# Designing a minibinder for an ImmA/IrrE peptidase

The target is an ImmA/IrrE family metallo-endopeptidase from Enterobacterales.

Target sequence: MTIAKRELGHRVSPLSNDMIKSYAQRLRDVLQISNHTYLRLDVLLEGLMASESIDLEIVEDHELPKRYAVTYPDKNKIVLQQSVYDALCSGENHARFTVAHEIGHLIMHRNQGAYARSKSNGGHKIYEDSEWQADVFASHFLIDARLVSPAMNAEDISITFGVSLQAAETWMRKNVKR

Starting minibinder: RRRRLADALEAGDFYVLFRLLRSARRRRRRGGSGASRRRREREEERLKEIFRRALDLAREIVDEARR

Predicted starting complex, target first:
């Protein structure tokens, strides 16, 4: 069960599952963490703040109603509910996924304002959806396919990479071929 | 002989590494030697550069794919 149900996101230029997988793996490589199964996203945020790469604002939960977090990619800014930040520091999987999702926005969704203002009466395709793209990024950032052995089932992946069982099941359905 | 910081850097364990640097920063405020302080400051700045470069490079890769 995911922690939050997300509304459809903004329309952004399209990215496929495989492209997003490669971006997530590349970020792990550049951060020099590709050999780690369990990522400490609280430490990652602290490093991004200390390097002045992001502005992290933690607000009371009521100041950010209906959302656990928001990212403004063009401002290098992430806003988190206090409860999400506390859960992240405690290692809770839902908060770890939420933060990975927001990092996806930082990487993939800057300079998308013109595309987002494109009006469409028919909506947009899933691969043009900013929230879908960020969810796909989060799953590939937390679950590195290069570290998954063929013997792992969904429970093994959930425990090994620190994701919910549902997230592990979804990842397997999309990424393990017959 | 090998410093804990250097060992963590070789292993690519950035979160152990960053916590070690923050702990050393607290001791630095209590007045360590100038040479030791400057070494830790250089190492801390190098780690910060990893974070800056990581975000910039990942964004460039995505931007190129969309061009």
């Amino acid at each position: 069960m995911t922690i939050a149900k997300r509304e459809l996101g903004h329309r952004v230029s399209p990215l496929s599952n495989d492209m997003i997988k490669s971006y997530a793996q590349r970020l792990r490589d550049v951060l020099q963490i590709s050999n780690h199964t369990y990522l400490r996203l609280d430490v990652l945020l602290e490093g991004l703040m200390a390097s002045e790469s992001i502005d992290l604002e933690i607000v009371e939960d009521h100041e950010l109603p209906k959302r656990y977090a928001v990212t403004y990619p063009d401002k290098n800014k992430i806003v988190l509910q206090q409860s999400v930040y506390d859960a992240l520091c405690s290692g809770e999987n839902h908060a770890r996924f939420t933060v990975a999702h927001e990092i996806g926005h930082l990487i993939m969704h800057r300079n998308q304002g013109a595309y987002a203002r494109s009006k469409s009466n028919g909506g947009h395709k899933i691969y043009e959806d900013s929230e879908w793209q960020a969810d796909v990024f989060a799953s590939h950032f937390l679950i590195d396919a290069r570290l998954v052995s063929p013997a792992m089932n969904a429970e093994d992946i959930s425990i090994t990479f620190g994701v919910s069982l549902q997230a592990a099941e979804t990842w397997m359905r999309k990424n393990v071929k017959r | 002989r090998r410093r804990r910081l250097a060992d963590a850097l070789e292993a690519g364990d950035f979160y152990v590494l960053f916590r070690l640097l923050r702990s050393a920063r607290r001791r630095r405020r209590r007045g360590g030697s100038g040479a030791s302080r400057r070494r830790r400051e250089r190492e801390e700045e190098r780690l910060k550069e990893i974070f800056r470069r990581a975000l910039d490079l990942a964004r460039e890769i995505v931007d190129e794919a969309r061009r």

All structures here were computer-generated, and their binding effects were predicted rather than measured.

## Along the binder's second and third helices

The first trial made binder mutations K48N, R52V, V62L and A65G. K48 had rested on target A50 and S51, R52 had hydrogen-bonded to the S51 backbone, V62 had met target Y23 and M108, and A65 had grazed M19 and Y23. The model expected binding to fall. No reliable pose emerged, though a lost hydrogen bond or a helix-loosening glycine could have contributed.

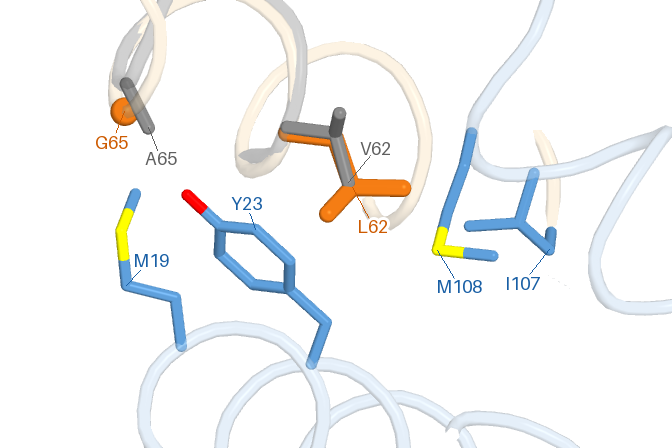
V62L and A65G near target M19, Y23, I107 and M108, with old side chains gray, new ones orange and target residues blue. Throughout, dashed lines are the polar contacts of just the one model drawn; the description keeps to bonds found in a majority of the models.

Next came D13N and R19V. Binder D13 had touched target H36, while R19 had paired with target D42 close to the like-charged R40. Predicted binding was about unchanged, so the start remained the running best. Both replacements made only glancing contacts; losing an attraction and a repulsion together may have evened out.

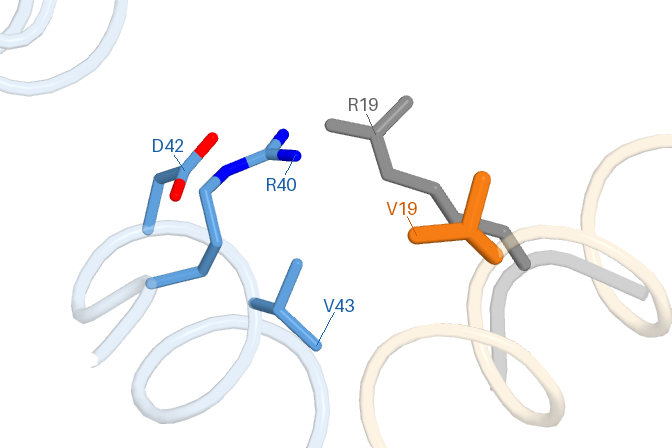
R19V beside target R40, D42 and V43.

Y15L and F51H replaced two aromatics: Y15 had lain against target R40 and V43, and F51 against L31, L44, G47 and L48. The pair seemed unfavorable to modelled binding and gave no trustworthy pose. Polar histidine may have suited that greasy patch poorly.

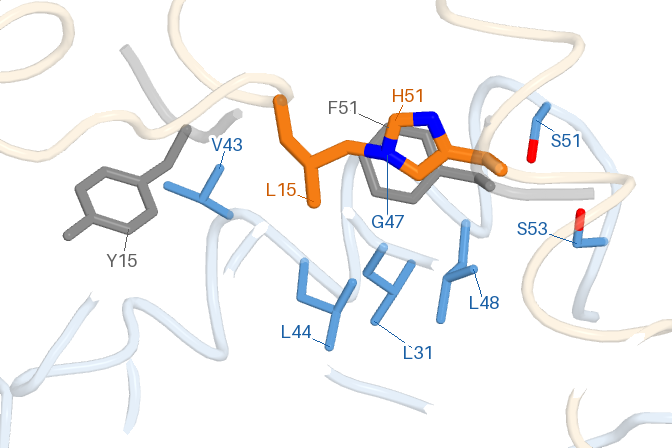
F51H and Y15L with target L31, V43, L44, G47 and L48.

The fourth trial combined F14M, K48W, F51M and L55N. Binder F14 had contacted target I33, L55 had met S53 and I107, and K48 and F51 sat as before. The model expected weaker binding and could not place the binder confidently. Asparagine beside hydrophobic I107 was one plausible cost.

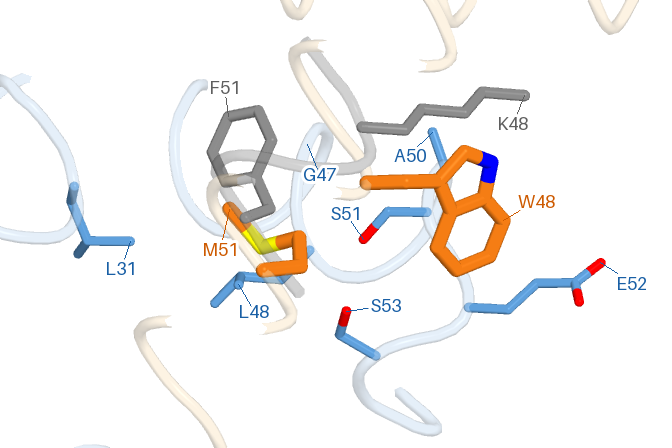
F51M and K48W with target L31, G47, L48, A50 and S51.

Y15I, F18Y, K48L and A65S followed. Binder F18 had covered target E46, G47 and A50; the other three retained their starting contacts. Predicted binding improved, making this the running best. S65 hydrogen-bonded to target Y23 and binder L48 kept lysine's partners, while I15 only brushed target V43 and Y18 had no stable contact. The new bond may have helped, but no mutation was isolated.

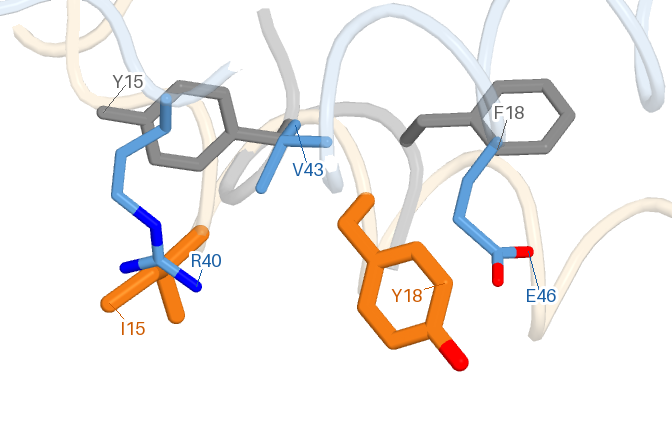
Y15I and F18Y near target R40, V43 and E46, with the old binder overlaid on the new pose.

## The first helix, its loop and the hydrophobic face

R4E and D13S changed binder residues that had no steady target contact in the running best. They appeared unfavorable to predicted binding. E4 stayed clear and S13 skimmed target H36, so the contacts did not explain the decline.

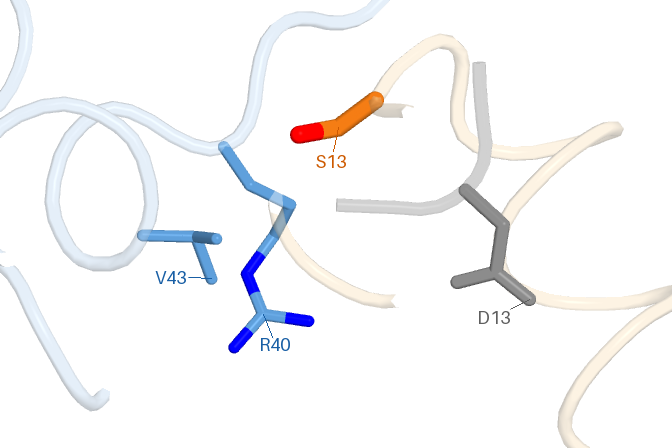
D13S with target R40 and V43.

The next trial brought A11Q, I15M, R25N and L57M. Binder A11's backbone had bonded to target H36, I15 had brushed V43, L57 had rested on V30, and R25 had no lasting partner. The model expected binding to hold, and the running best stood. M15 reached target I33, V43 and L44, perhaps offsetting the lost H36 bond, while M57 stayed on V30.

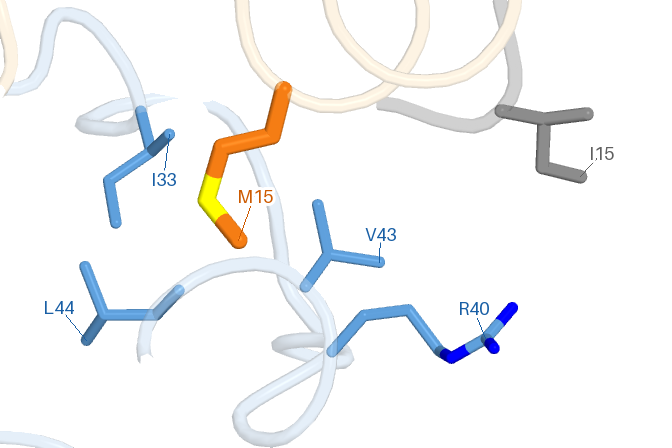
I15M with target I33, R40, V43 and L44, the old binder overlaid on the new pose.

L9I, F51Q, L55F and L57F came next. Binder L9 had no regular contact, F51 had occupied the target's L31, L44 and L48 patch, L55 had touched S53, and L57 had touched V30. Predicted binding weakened sharply. In a shifted pose, F55 reached target L27, L48, I54 and I107, but Q51 left the patch almost untouched. Losing hydrophobic character at 51 may have outweighed the extra packing.

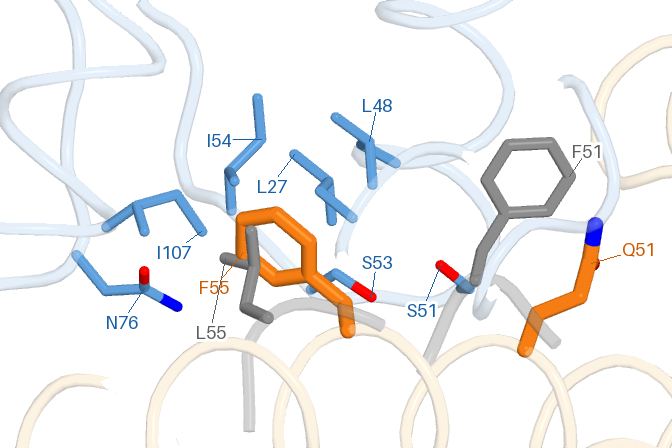
L55F and F51Q among target L27, L48, S51, S53, I54 and I107.

## Around target S51 and L31

L9P and R52N altered the contact-free binder L9 and R52, which had only skimmed target S51 and S53. The pair seemed inconsequential for modelled binding and was not kept. N52 bonded to the S51 backbone, but binder L55 lost S53, possibly an even trade.

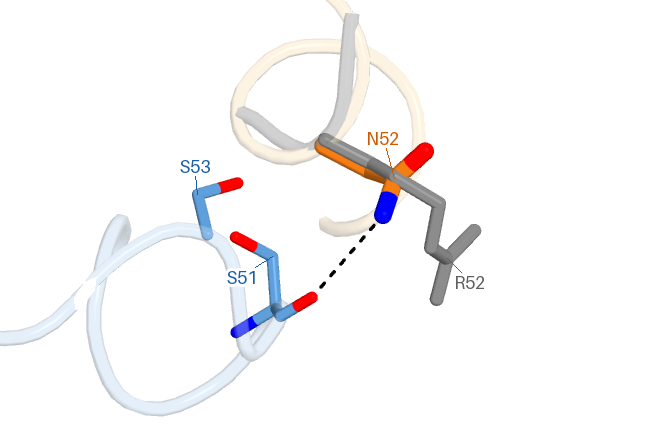
R52N beside target S51 and S53.

With I50L and L57M, the residues replaced had lain against target L31 and Q32, and against V30, respectively. The model expected binding to fall. L50 kept L31 but lost Q32, and M57 kept V30. Since L57M had appeared in a neutral trial, I50L was the likelier, though unproven, cause.

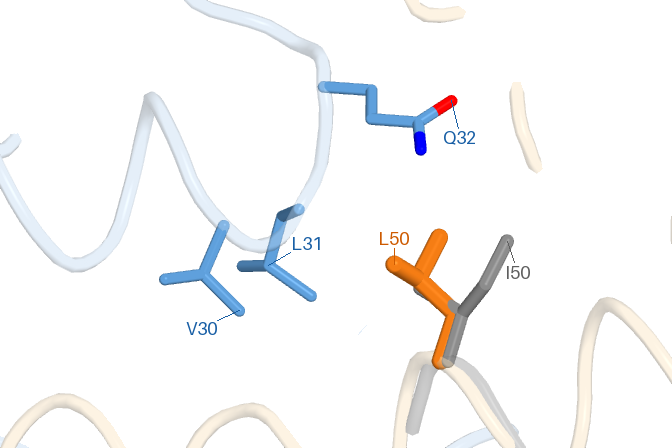
I50L near target V30, L31 and Q32.

F51M and L55W revisited binder F51, on the hydrophobic patch, and L55, beside target S53. Predicted binding improved, and both joined the running best. The pose shifted: W55 spread across target L27, L48, S53, I54, L106 and I107, M51 settled on G47 and S51, and binder F14 took up target L31.

F51M had fared poorly in a set containing L55N, and L55F in one containing F51Q. Together, these results suggested that a large aromatic at 55 needed a nonpolar neighbor at 51.

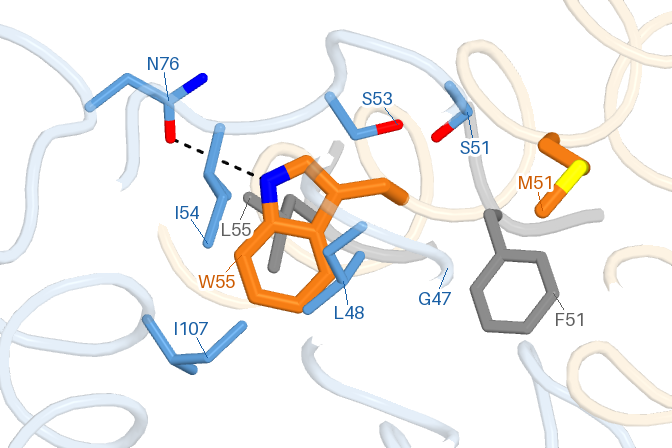
L55W and F51M among target G47, L48, S51, S53, I54 and I107.

Y18A and L48K followed. In the shifted pose, binder Y18 had covered target V43, E46, G47 and A50 and hydrogen-bonded to E46, while binder L48 had touched target S51. The mutations appeared strongly favorable to predicted binding and were carried forward. K48 formed a salt bridge with target E52, and A18 touched only V43. Binder I15 gained target L44 and binder L21 gained S51, so trimming the ring may have let the helix sit closer. The two effects were not separated.

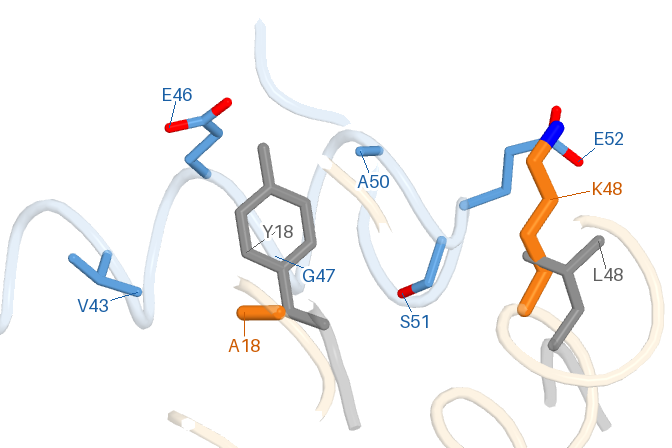
Y18A and L48K with target V43, E46, G47, A50, S51 and E52.

## Near target V30 and R110

G12A, F14Y, A58D and R59E were tried together. Binder G12 had grazed target L31 and Q32, F14 had nestled against L31, L44 and L48, and A58 had met V30. R59 had hydrogen-bonded to target N76 and the P73 and L106 backbones. The model expected binding to fall steeply and found no dependable pose. A hydroxyl among leucines, a charge against valine, or an acid facing backbone carbonyls could each have hurt.

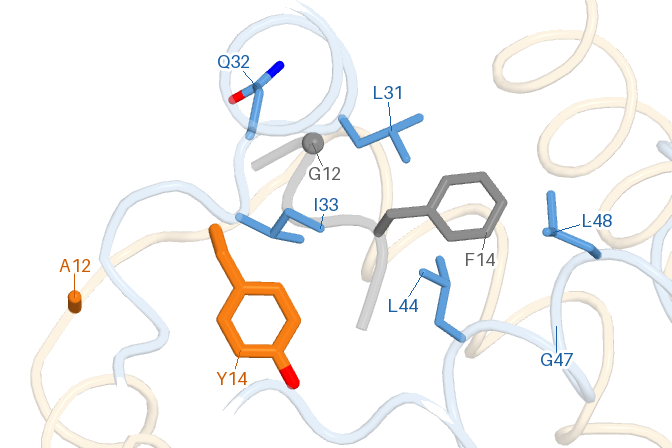
F14Y and G12A near target L31, Q32, L44 and L48, with the variant overlaid on the earlier pose.

L57V and D63Q changed binder L57, on target V30, and D63, salt-bridged to target R110. Predicted binding stayed level, and the running best was retained. Both contacts faded to light touches, suggesting that neither was essential.

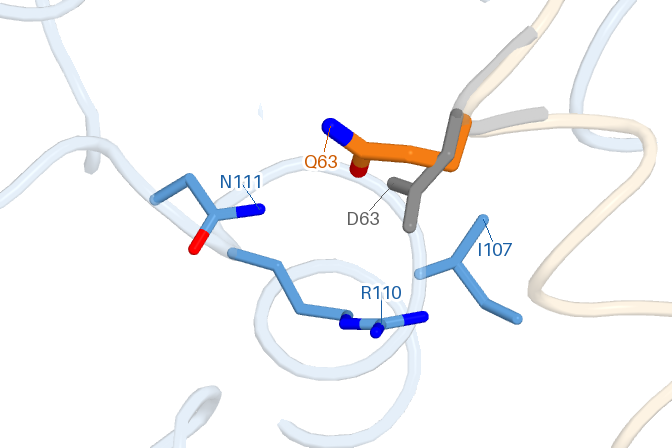
D63Q near target I107, R110 and N111.

A54K and R59Q replaced binder A54, which had grazed target V30 and L31, and the hydrogen-bonding R59. They seemed to make little difference to modelled binding and were not adopted. K54 bonded to target Q32, and Q59 preserved the bonds to N76 and L106. Position 59 apparently needed a hydrogen-bond donor more than a positive charge.

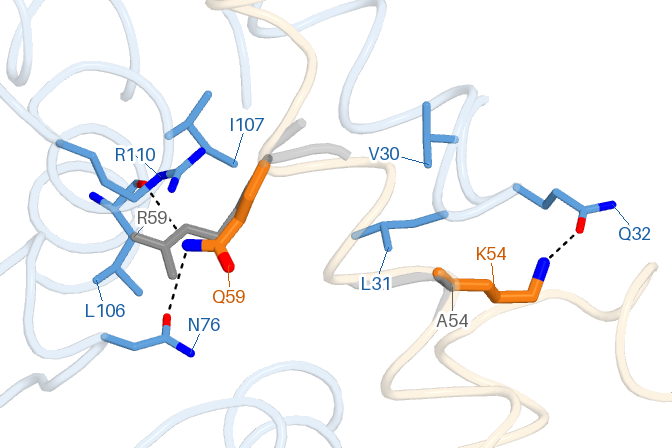
R59Q and A54K with target V30, L31, Q32, N76, L106 and R110.

## The whole interface

The best design came from the Y18A and L48K trial, with a confidently modelled interface and far better predicted binding than the start. Its net mutations were Y15I, F18A, F51M, L55W and A65S.

Final minibinder: RRRRLADALEAGDFIVLARLLRSARRRRRRGGSGASRRRREREEERLKEIMRRAWDLAREIVDESRR

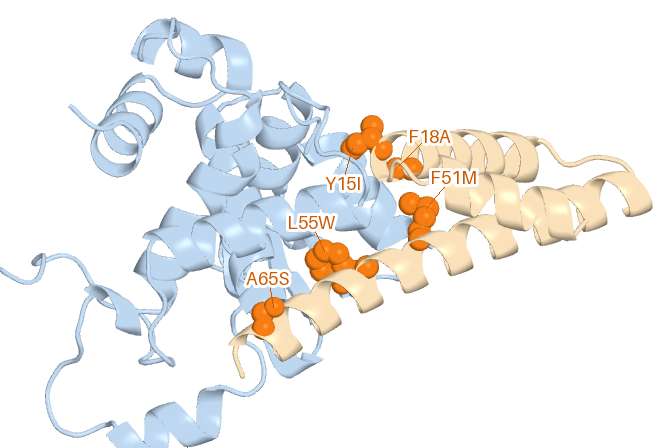
The final complex, with the target pale blue, the binder pale orange and changed side chains as orange spheres.

The predictions favored a hydrophobic center: binder W55 against target L27, L48, I54, L106 and I107, with nonpolar M51 alongside. Binder F14 and I15 covered the neighboring target L31, V43 and L44, and a small residue at 18 appeared to suit the shifted pose.

Around that center, the favored design placed binder K48 near target E52, R22 near E46, and S65 on Y23. It also kept hydrogen-bond donors at 59 and 66, facing target N76 and exposed backbone.

The predictions argued against polar residues at binder positions 14, 51 and 55 and acids at 58 and 59, although each of those warnings came from mutations made in combination.